Minibinder variants against a bacterial DUF2590 family protein

Target, a bacterial DUF2590 family protein: MKYIDLLISNDDLTPDAGGIPEKIADRASIAQDLVHMIRESGLLTEMLANRDAGARRLNMIKITLAVDDDERIVPGTAEITETSLGTYLLTAETVDYGPLSMTLEA

Starting minibinder: SNLAPGEVEVDAEKDGDTLTLIIRFAGRVYRLRFADNELVIVDLETGASATMRIDDRNEPLSQTSEGADPALLAVAENLRRLASILRRLQ

Backbone model:
Amino acid sequence: MKYIDLLISNDDLTPDAGGIPEKIADRASIAQDLVHMIRESGLLTEMLANRDAGARRLNMIKITLAVDDDERIVPGTAEITETSLGTYLLTAETVDYGPLSMTLEA
Amino acid sequence: SNLAPGEVEVDAEKDGDTLTLIIRFAGRVYRLRFADNELVIVDLETGASATMRIDDRNEPLSQTSEGADPALLAVAENLRRLASILRRLQ
Repeated sequence: MKYIDLLISNDDLTPDAGGIPEKIADRASIAQDLVHMIRESGLLTEMLANRDAGARRLNMIKITLAVDDDERIVPGTAEITETSLGTYLLTAETVDYGPLSMTLEA
Repeated sequence: SNLAPGEVEVDAEKDGDTLTLIIRFAGRVYRLRFADNELVIVDLETGASATMRIDDRNEPLSQTSEGADPALLAVAENLRRLASILRRLQ
């Protein structure tokens, strides 16, 4: 992916130092909406309270499918991994604003 | 624009080396069967299917389908990306 990370290093307009602040803000807005939706679902809380690893893994699948159903997300691109106990990384490709990633903490 | 994750239901069953998931998602019901690095996804209402073989790094080796629409193919691709989780459910 050419477009893995948009870095804004300063107010210099050169390609090396500049970025696309609007695209970063739009991805952040989508990520915030998705985090809010996932927290409202209760799926993360269930994963914290549930000692059955299988049940946690099923909820990870549910979260990924729910994210993929968002019309701003390219279908089939959502993916979730557990980075540490109670912490998950979710990545996806947005239709208009490039890849996003977000950390979910139970 | 909030999505309701309660619209996604996943039930798992193991039978020997085969993991079966019944997935209720976006008004559809899919069955995944996963064994030996092969995913078979069937839309239970229409009978449409996709079969994917993957390597140990979850990269696709082959894919065939019958009657599959974009929604079935997207679910298949999601499940392929989640294959590390599927192996742990086995």

All structures and binding outcomes described here were computed, and none was tested by experiment.

The first design carried R88E, in the binder's helix, and predicted affinity fell sharply. R88 had rested against target R57 despite their shared positive charge. Glutamate might have seemed the better partner, but the variant could not be placed on the target reliably. Packing by the long arginine side chain may have mattered more than the repulsion, and R88 stayed.

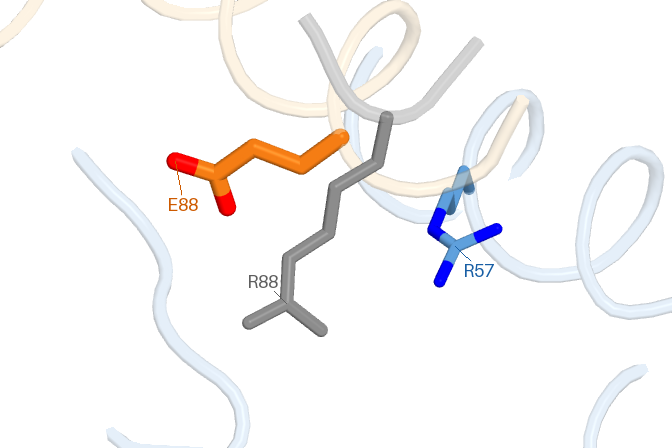
R88E beside target R57, with the variant laid onto the earlier design's pose and the old side chain in gray, the new one in orange and the target's residues in blue. Each close-up shows one of several predicted models, with close polar atoms joined by dashes; a bond that most other predictions lack is treated as absent in the text.

With F25L, in the binder's second strand, predicted affinity rose. The phenylalanine had touched target L65 and D69, whereas leucine reached only D69. Since a lost contact does not itself explain a gain, one possibility was that the smaller side chain let the strand settle more comfortably against the target helix. This became the best design so far, and F25L was carried forward.

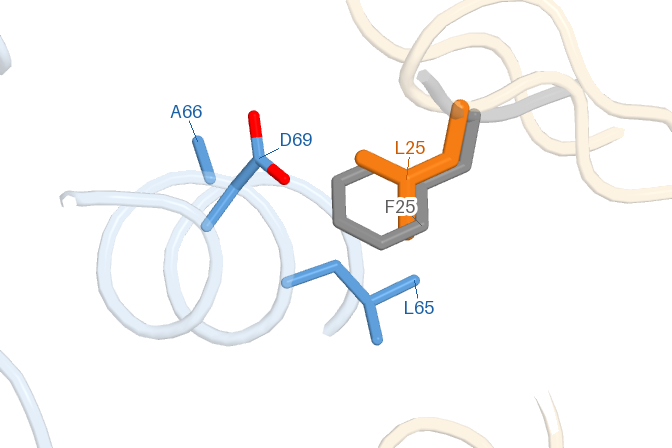
F25L with target residues L65, A66 and D69.

V10Y, in the binder's first strand, was expected to hurt binding badly. Valine had lain against target K62, whose long hydrocarbon stem can support a small nonpolar neighbor. With tyrosine there, no dependable model of the complex emerged. The ring was plausibly too large for the space between strand and helix, and the swap was dropped.

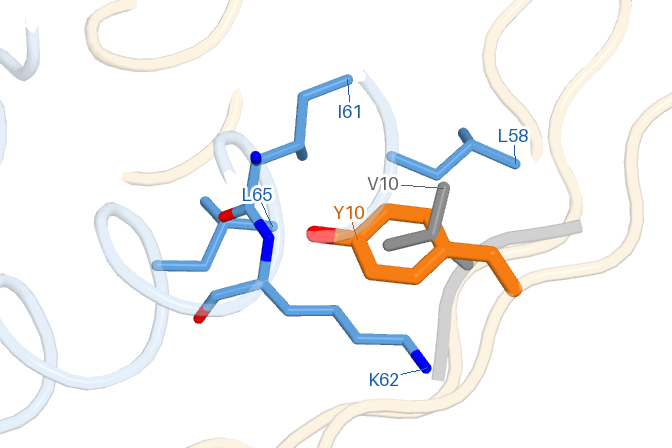
V10Y with target residues L58, I61, K62 and L65.

At the binder's N-terminus, S1W brought a large fall in predicted affinity. Neither the serine nor the tryptophan held a consistent contact with the target from this loop position, so the contacts offered no explanation. Serine was retained.

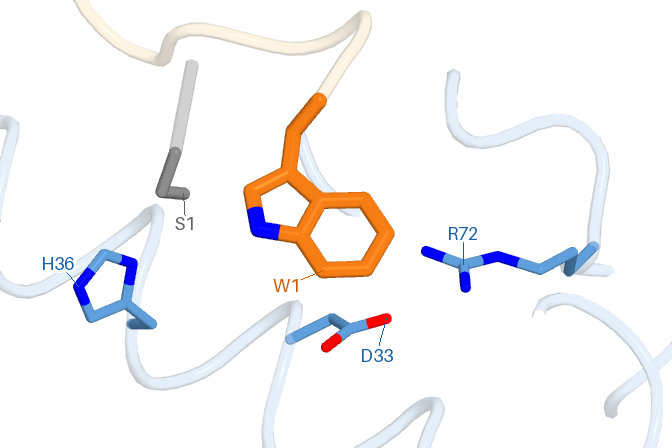
S1W with target residues D33, H36 and R72, the old binder laid onto the new pose.

The next design returned to the first strand with V10T, and predicted affinity dropped far below that of the best design so far. Threonine has nearly the shape of valine and still leaned on target K62. The difference was a hydroxyl in place of a methyl, which suggested that the site tolerated polarity poorly. Taken with V10Y, this pointed to a preference for a side chain both small and nonpolar.

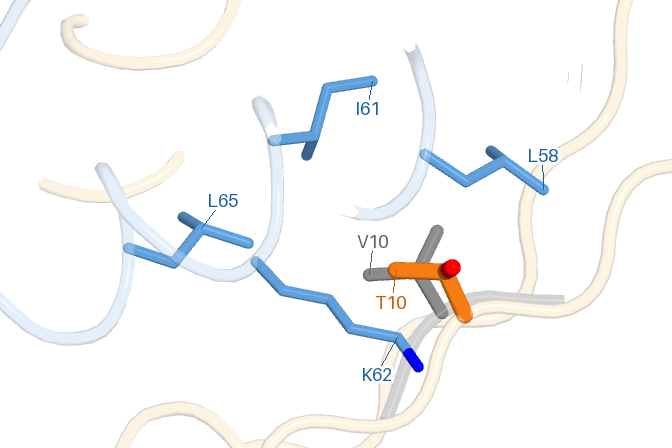
V10T with target residues L58, I61, K62 and L65.

L89M, near the end of the binder's helix, lowered predicted affinity steeply. Leucine had nestled against target G54, R57 and L58. Methionine kept R57 but exchanged the other two for target A53, while binder I23 picked up a contact with target L65. The branched leucine probably filled the hollow beside the glycine better than a straight, flexible chain could, and it was kept.

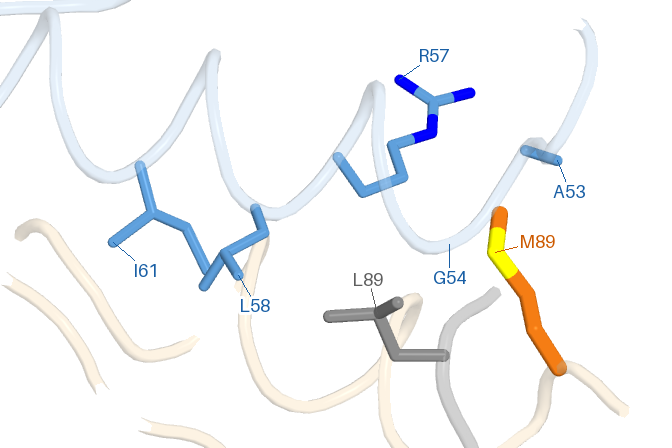
L89M with target residues A53, G54, R57, L58 and I61.

One helical turn earlier, the swap I85F was expected to hurt binding severely. Isoleucine had fitted among target R57, M60 and I61, and phenylalanine no longer touched I61. Binder R81 also lost its packing against target T77, as did binder L89 against target R57. Losses on both sides of the swap suggested that the rigid ring disturbed the seating of the helix. I85 remained.

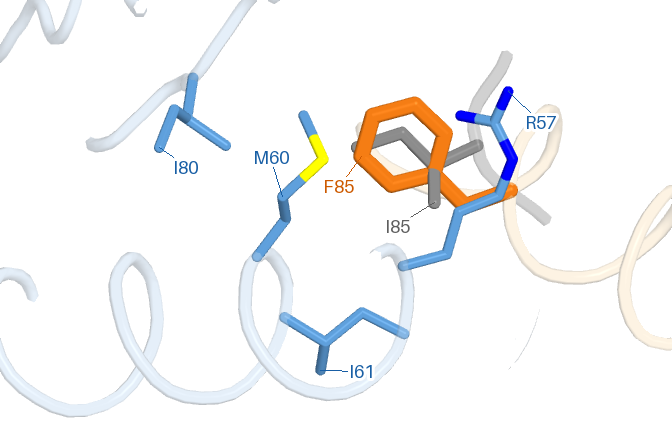
I85F with target residues R57, M60, I61 and I80.

E77A, also in the binder's helix, left predicted affinity essentially unchanged. Alanine touched target G76 just as glutamate had, so the contact apparently needed neither the charge nor the outer part of the side chain. With no advantage to the swap, the best design so far kept E77.

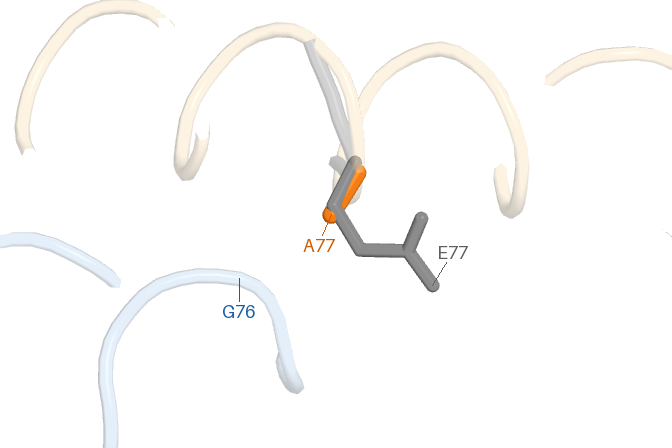
E77A with target residue G76.

Predicted affinity fell with L21V, in the binder's second strand. Leucine had only grazed target L58 and I61, and the shorter valine made no lasting contact with the target. New contacts appeared between binder V10 and target I61 and between binder I23 and target L65, but they evidently did not compensate. Leucine may have helped fill the nonpolar space between the binder's sheet and the target, and it stayed in place.

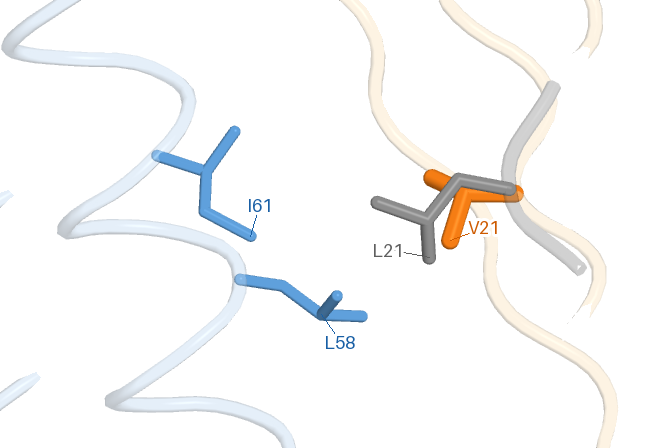
L21V with target residues L58 and I61.

V8D, in the loop leading into the binder's first strand, caused a steep drop in predicted affinity. In the best design so far, this valine sat against target K62, L65 and A66, a largely nonpolar patch. The aspartate variant had no convincing bound arrangement. A likely reason was the cost of taking a carboxylate out of water at that patch, even with a lysine nearby.

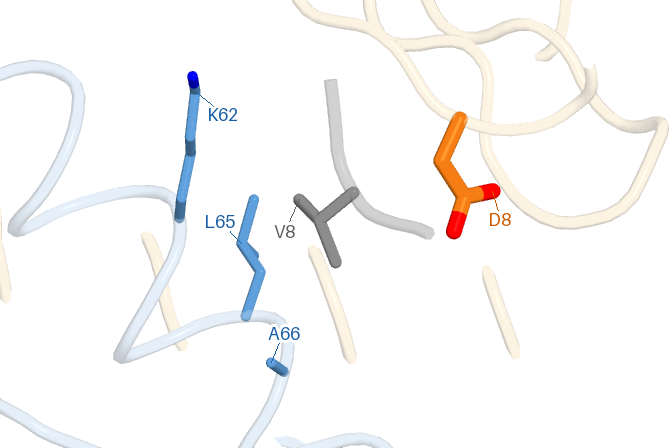
V8D with target residues K62, L65 and A66, the variant laid onto the earlier design's pose.

At the same position, V8W was expected to hurt binding greatly. Where valine had covered target K62, L65 and A66, tryptophan left the binder's placement uncertain, so no new contacts could be read. Hydrophobic character alone was apparently insufficient. The two swaps together suggested a shallow site suited to a compact, uncharged residue, and V8 was retained.

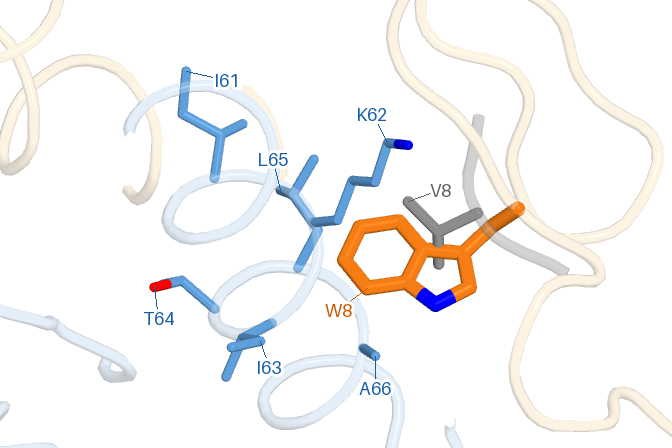
V8W with target residues I61 through A66, the variant laid onto the earlier design's pose.

Another design changed the binder's first residue with S1N, and predicted affinity fell. Asparagine, like serine, had no settled partner on the target. Binder I23 gained a contact with target L65, but that did not account for a decline. The swap was not carried forward.

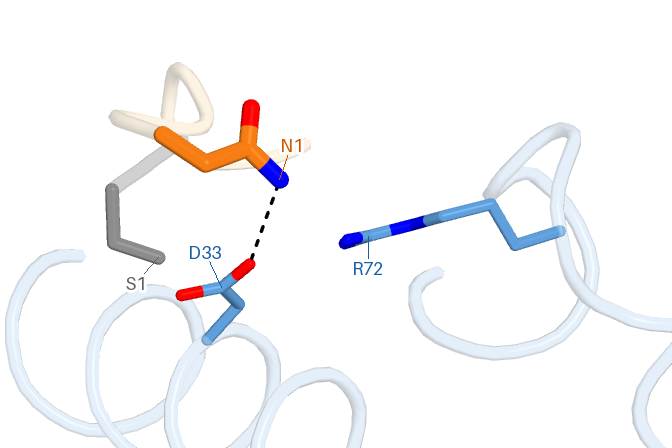
S1N with target residues D33 and R72, the old binder laid onto the new pose.

In the middle of the binder's helix, L82Y sent predicted affinity down sharply. Leucine had packed against target I61 and T64. Tyrosine kept T64, left I61 and reached target E79 and I80, forming a hydrogen bond to the I80 backbone. Meanwhile binder N78 stopped packing against target D68, and binder L89 lost target R57. The bulky ring may have gained its hydrogen bond at the expense of the fit along the helix, and the swap was set aside.

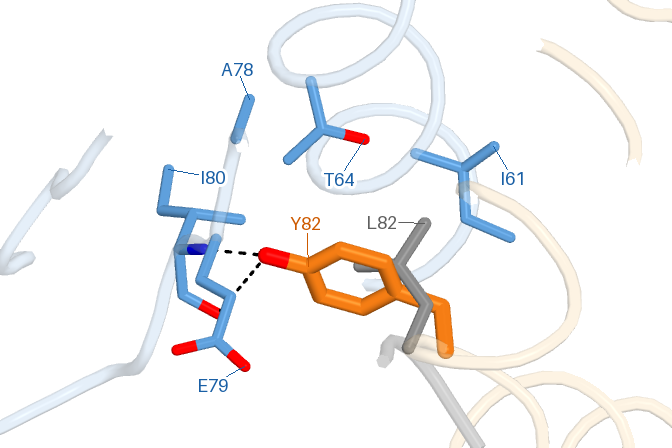
L82Y with target residues I61, T64, A78, E79 and I80.

A74Q, toward the start of the binder's helix, was expected to hurt binding heavily. The alanine had sat against target P75, in a loop, and with glutamine the complex could not be modelled with any certainty. A methyl group suits a close approach to a proline ring, and there was probably little room for a longer, polar side chain. Alanine stayed.

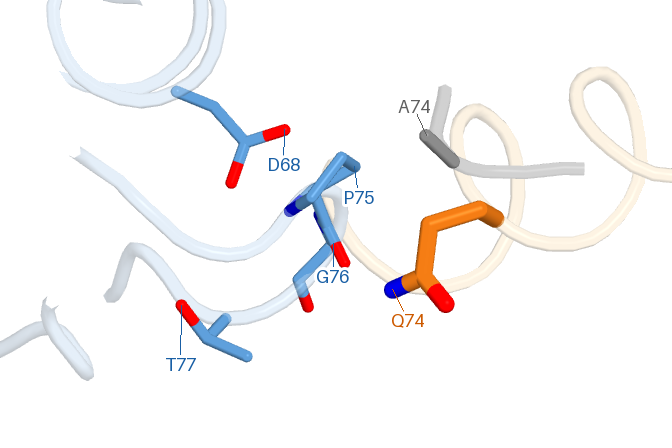
A74Q with target residues D68, P75, G76 and T77, the variant laid onto the earlier design's pose.

With S1L at the binder's N-terminus, predicted affinity fell a long way. Serine had made no persistent contact with the target, yet the leucine variant yielded no trustworthy complex. Tryptophan, asparagine and leucine had thus all ranked below serine, for reasons the contacts did not reveal.

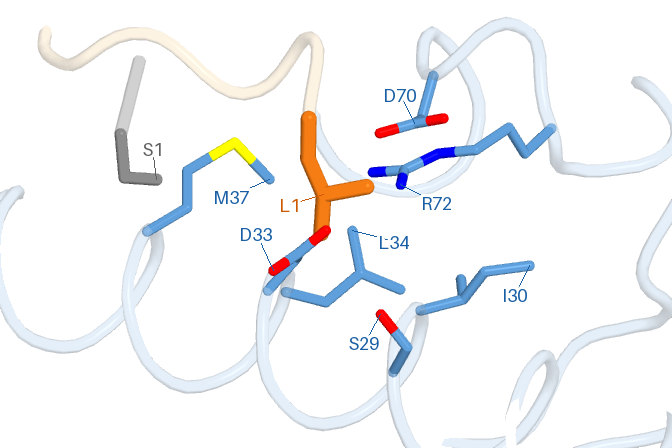
S1L with target residues including I30, D33, L34 and M37, the variant laid onto the earlier design's pose.

Back in the binder's helix, L82N raised predicted affinity. Asparagine gave up leucine's contacts with target I61 and T64, instead forming hydrogen bonds to the backbone of target A78 and I80 and resting against target E79. Binder I23 gained a contact with target L65, while binder N78 lost its packing against target D68 and binder R81 lost a salt bridge to target E79. Tyrosine had also bonded to the I80 backbone, so that bond alone could not explain the gain. More likely, the short amide, which can both donate and accept hydrogen bonds, paired with the edge of the target strand without crowding the helix. The swap was kept.

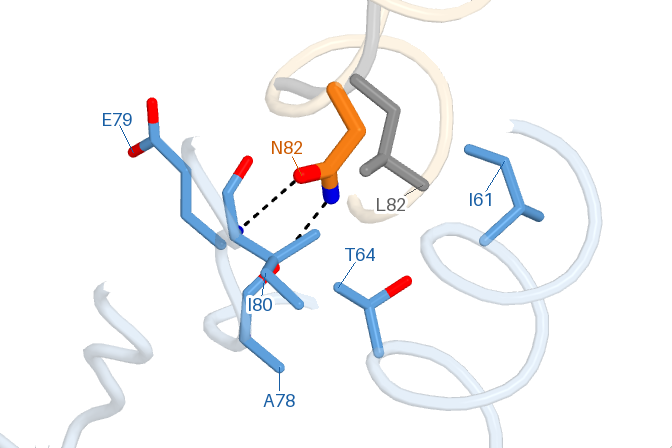
L82N with target residues I61, T64, A78, E79 and I80.

The best design overall was F25L+L82N, with predicted affinity far above that of the start and a confidently modelled interface. Its sequence was: SNLAPGEVEVDAEKDGDTLTLIIRLAGRVYRLRFADNELVIVDLETGASATMRIDDRNEPLSQTSEGADPALLAVAENLRRNASILRRLQ

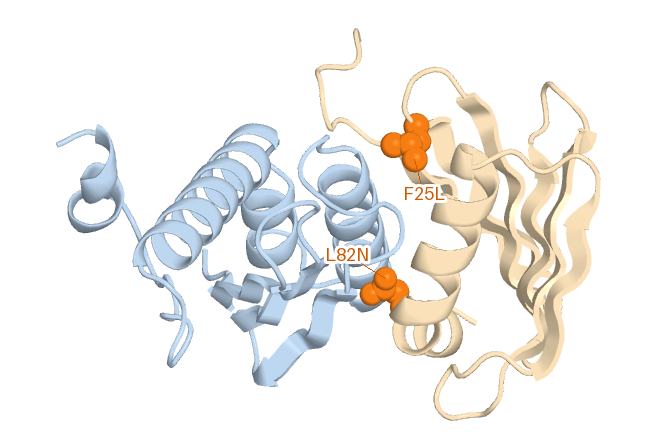
The whole final complex, with the target in pale blue, the binder in pale orange and the side chains of F25L+L82N as orange spheres.

Taken together, the predictions favored a binder whose helix met the target with nonpolar packing at one end and hydrogen bonds in the middle. Binder I85 and L89 covered target G54, R57, L58, M60 and I61, and these branched aliphatic residues did much better than phenylalanine at 85 or methionine at 89. Binder N82 bonded to the backbone of target A78 and I80, where a short amide outranked both leucine and tyrosine. Binder N78 bonded to target T64 and D68, and binder R81 to the backbone of target G76, although neither position was varied. Against target P75, binder position 74 was better with a small alanine than with glutamine, while position 77 accepted either glutamate or alanine.

On the binder's sheet and its adjoining loop, the predictions favored modestly sized nonpolar residues. Binder V8, V10, A12 and I23 together met target L58, K62, L65 and A66. Leucine was preferred to valine at binder position 21 and to phenylalanine at 25, though neither leucine was a main contact in the final complex. The changes to avoid, by these predictions, were bulky or polar side chains at binder positions 8 and 10, aromatic rings at 82 and 85, and charge reversal at 88, even opposite target R57. They also favored leaving binder S1 alone, despite its lack of a steady partner on the target.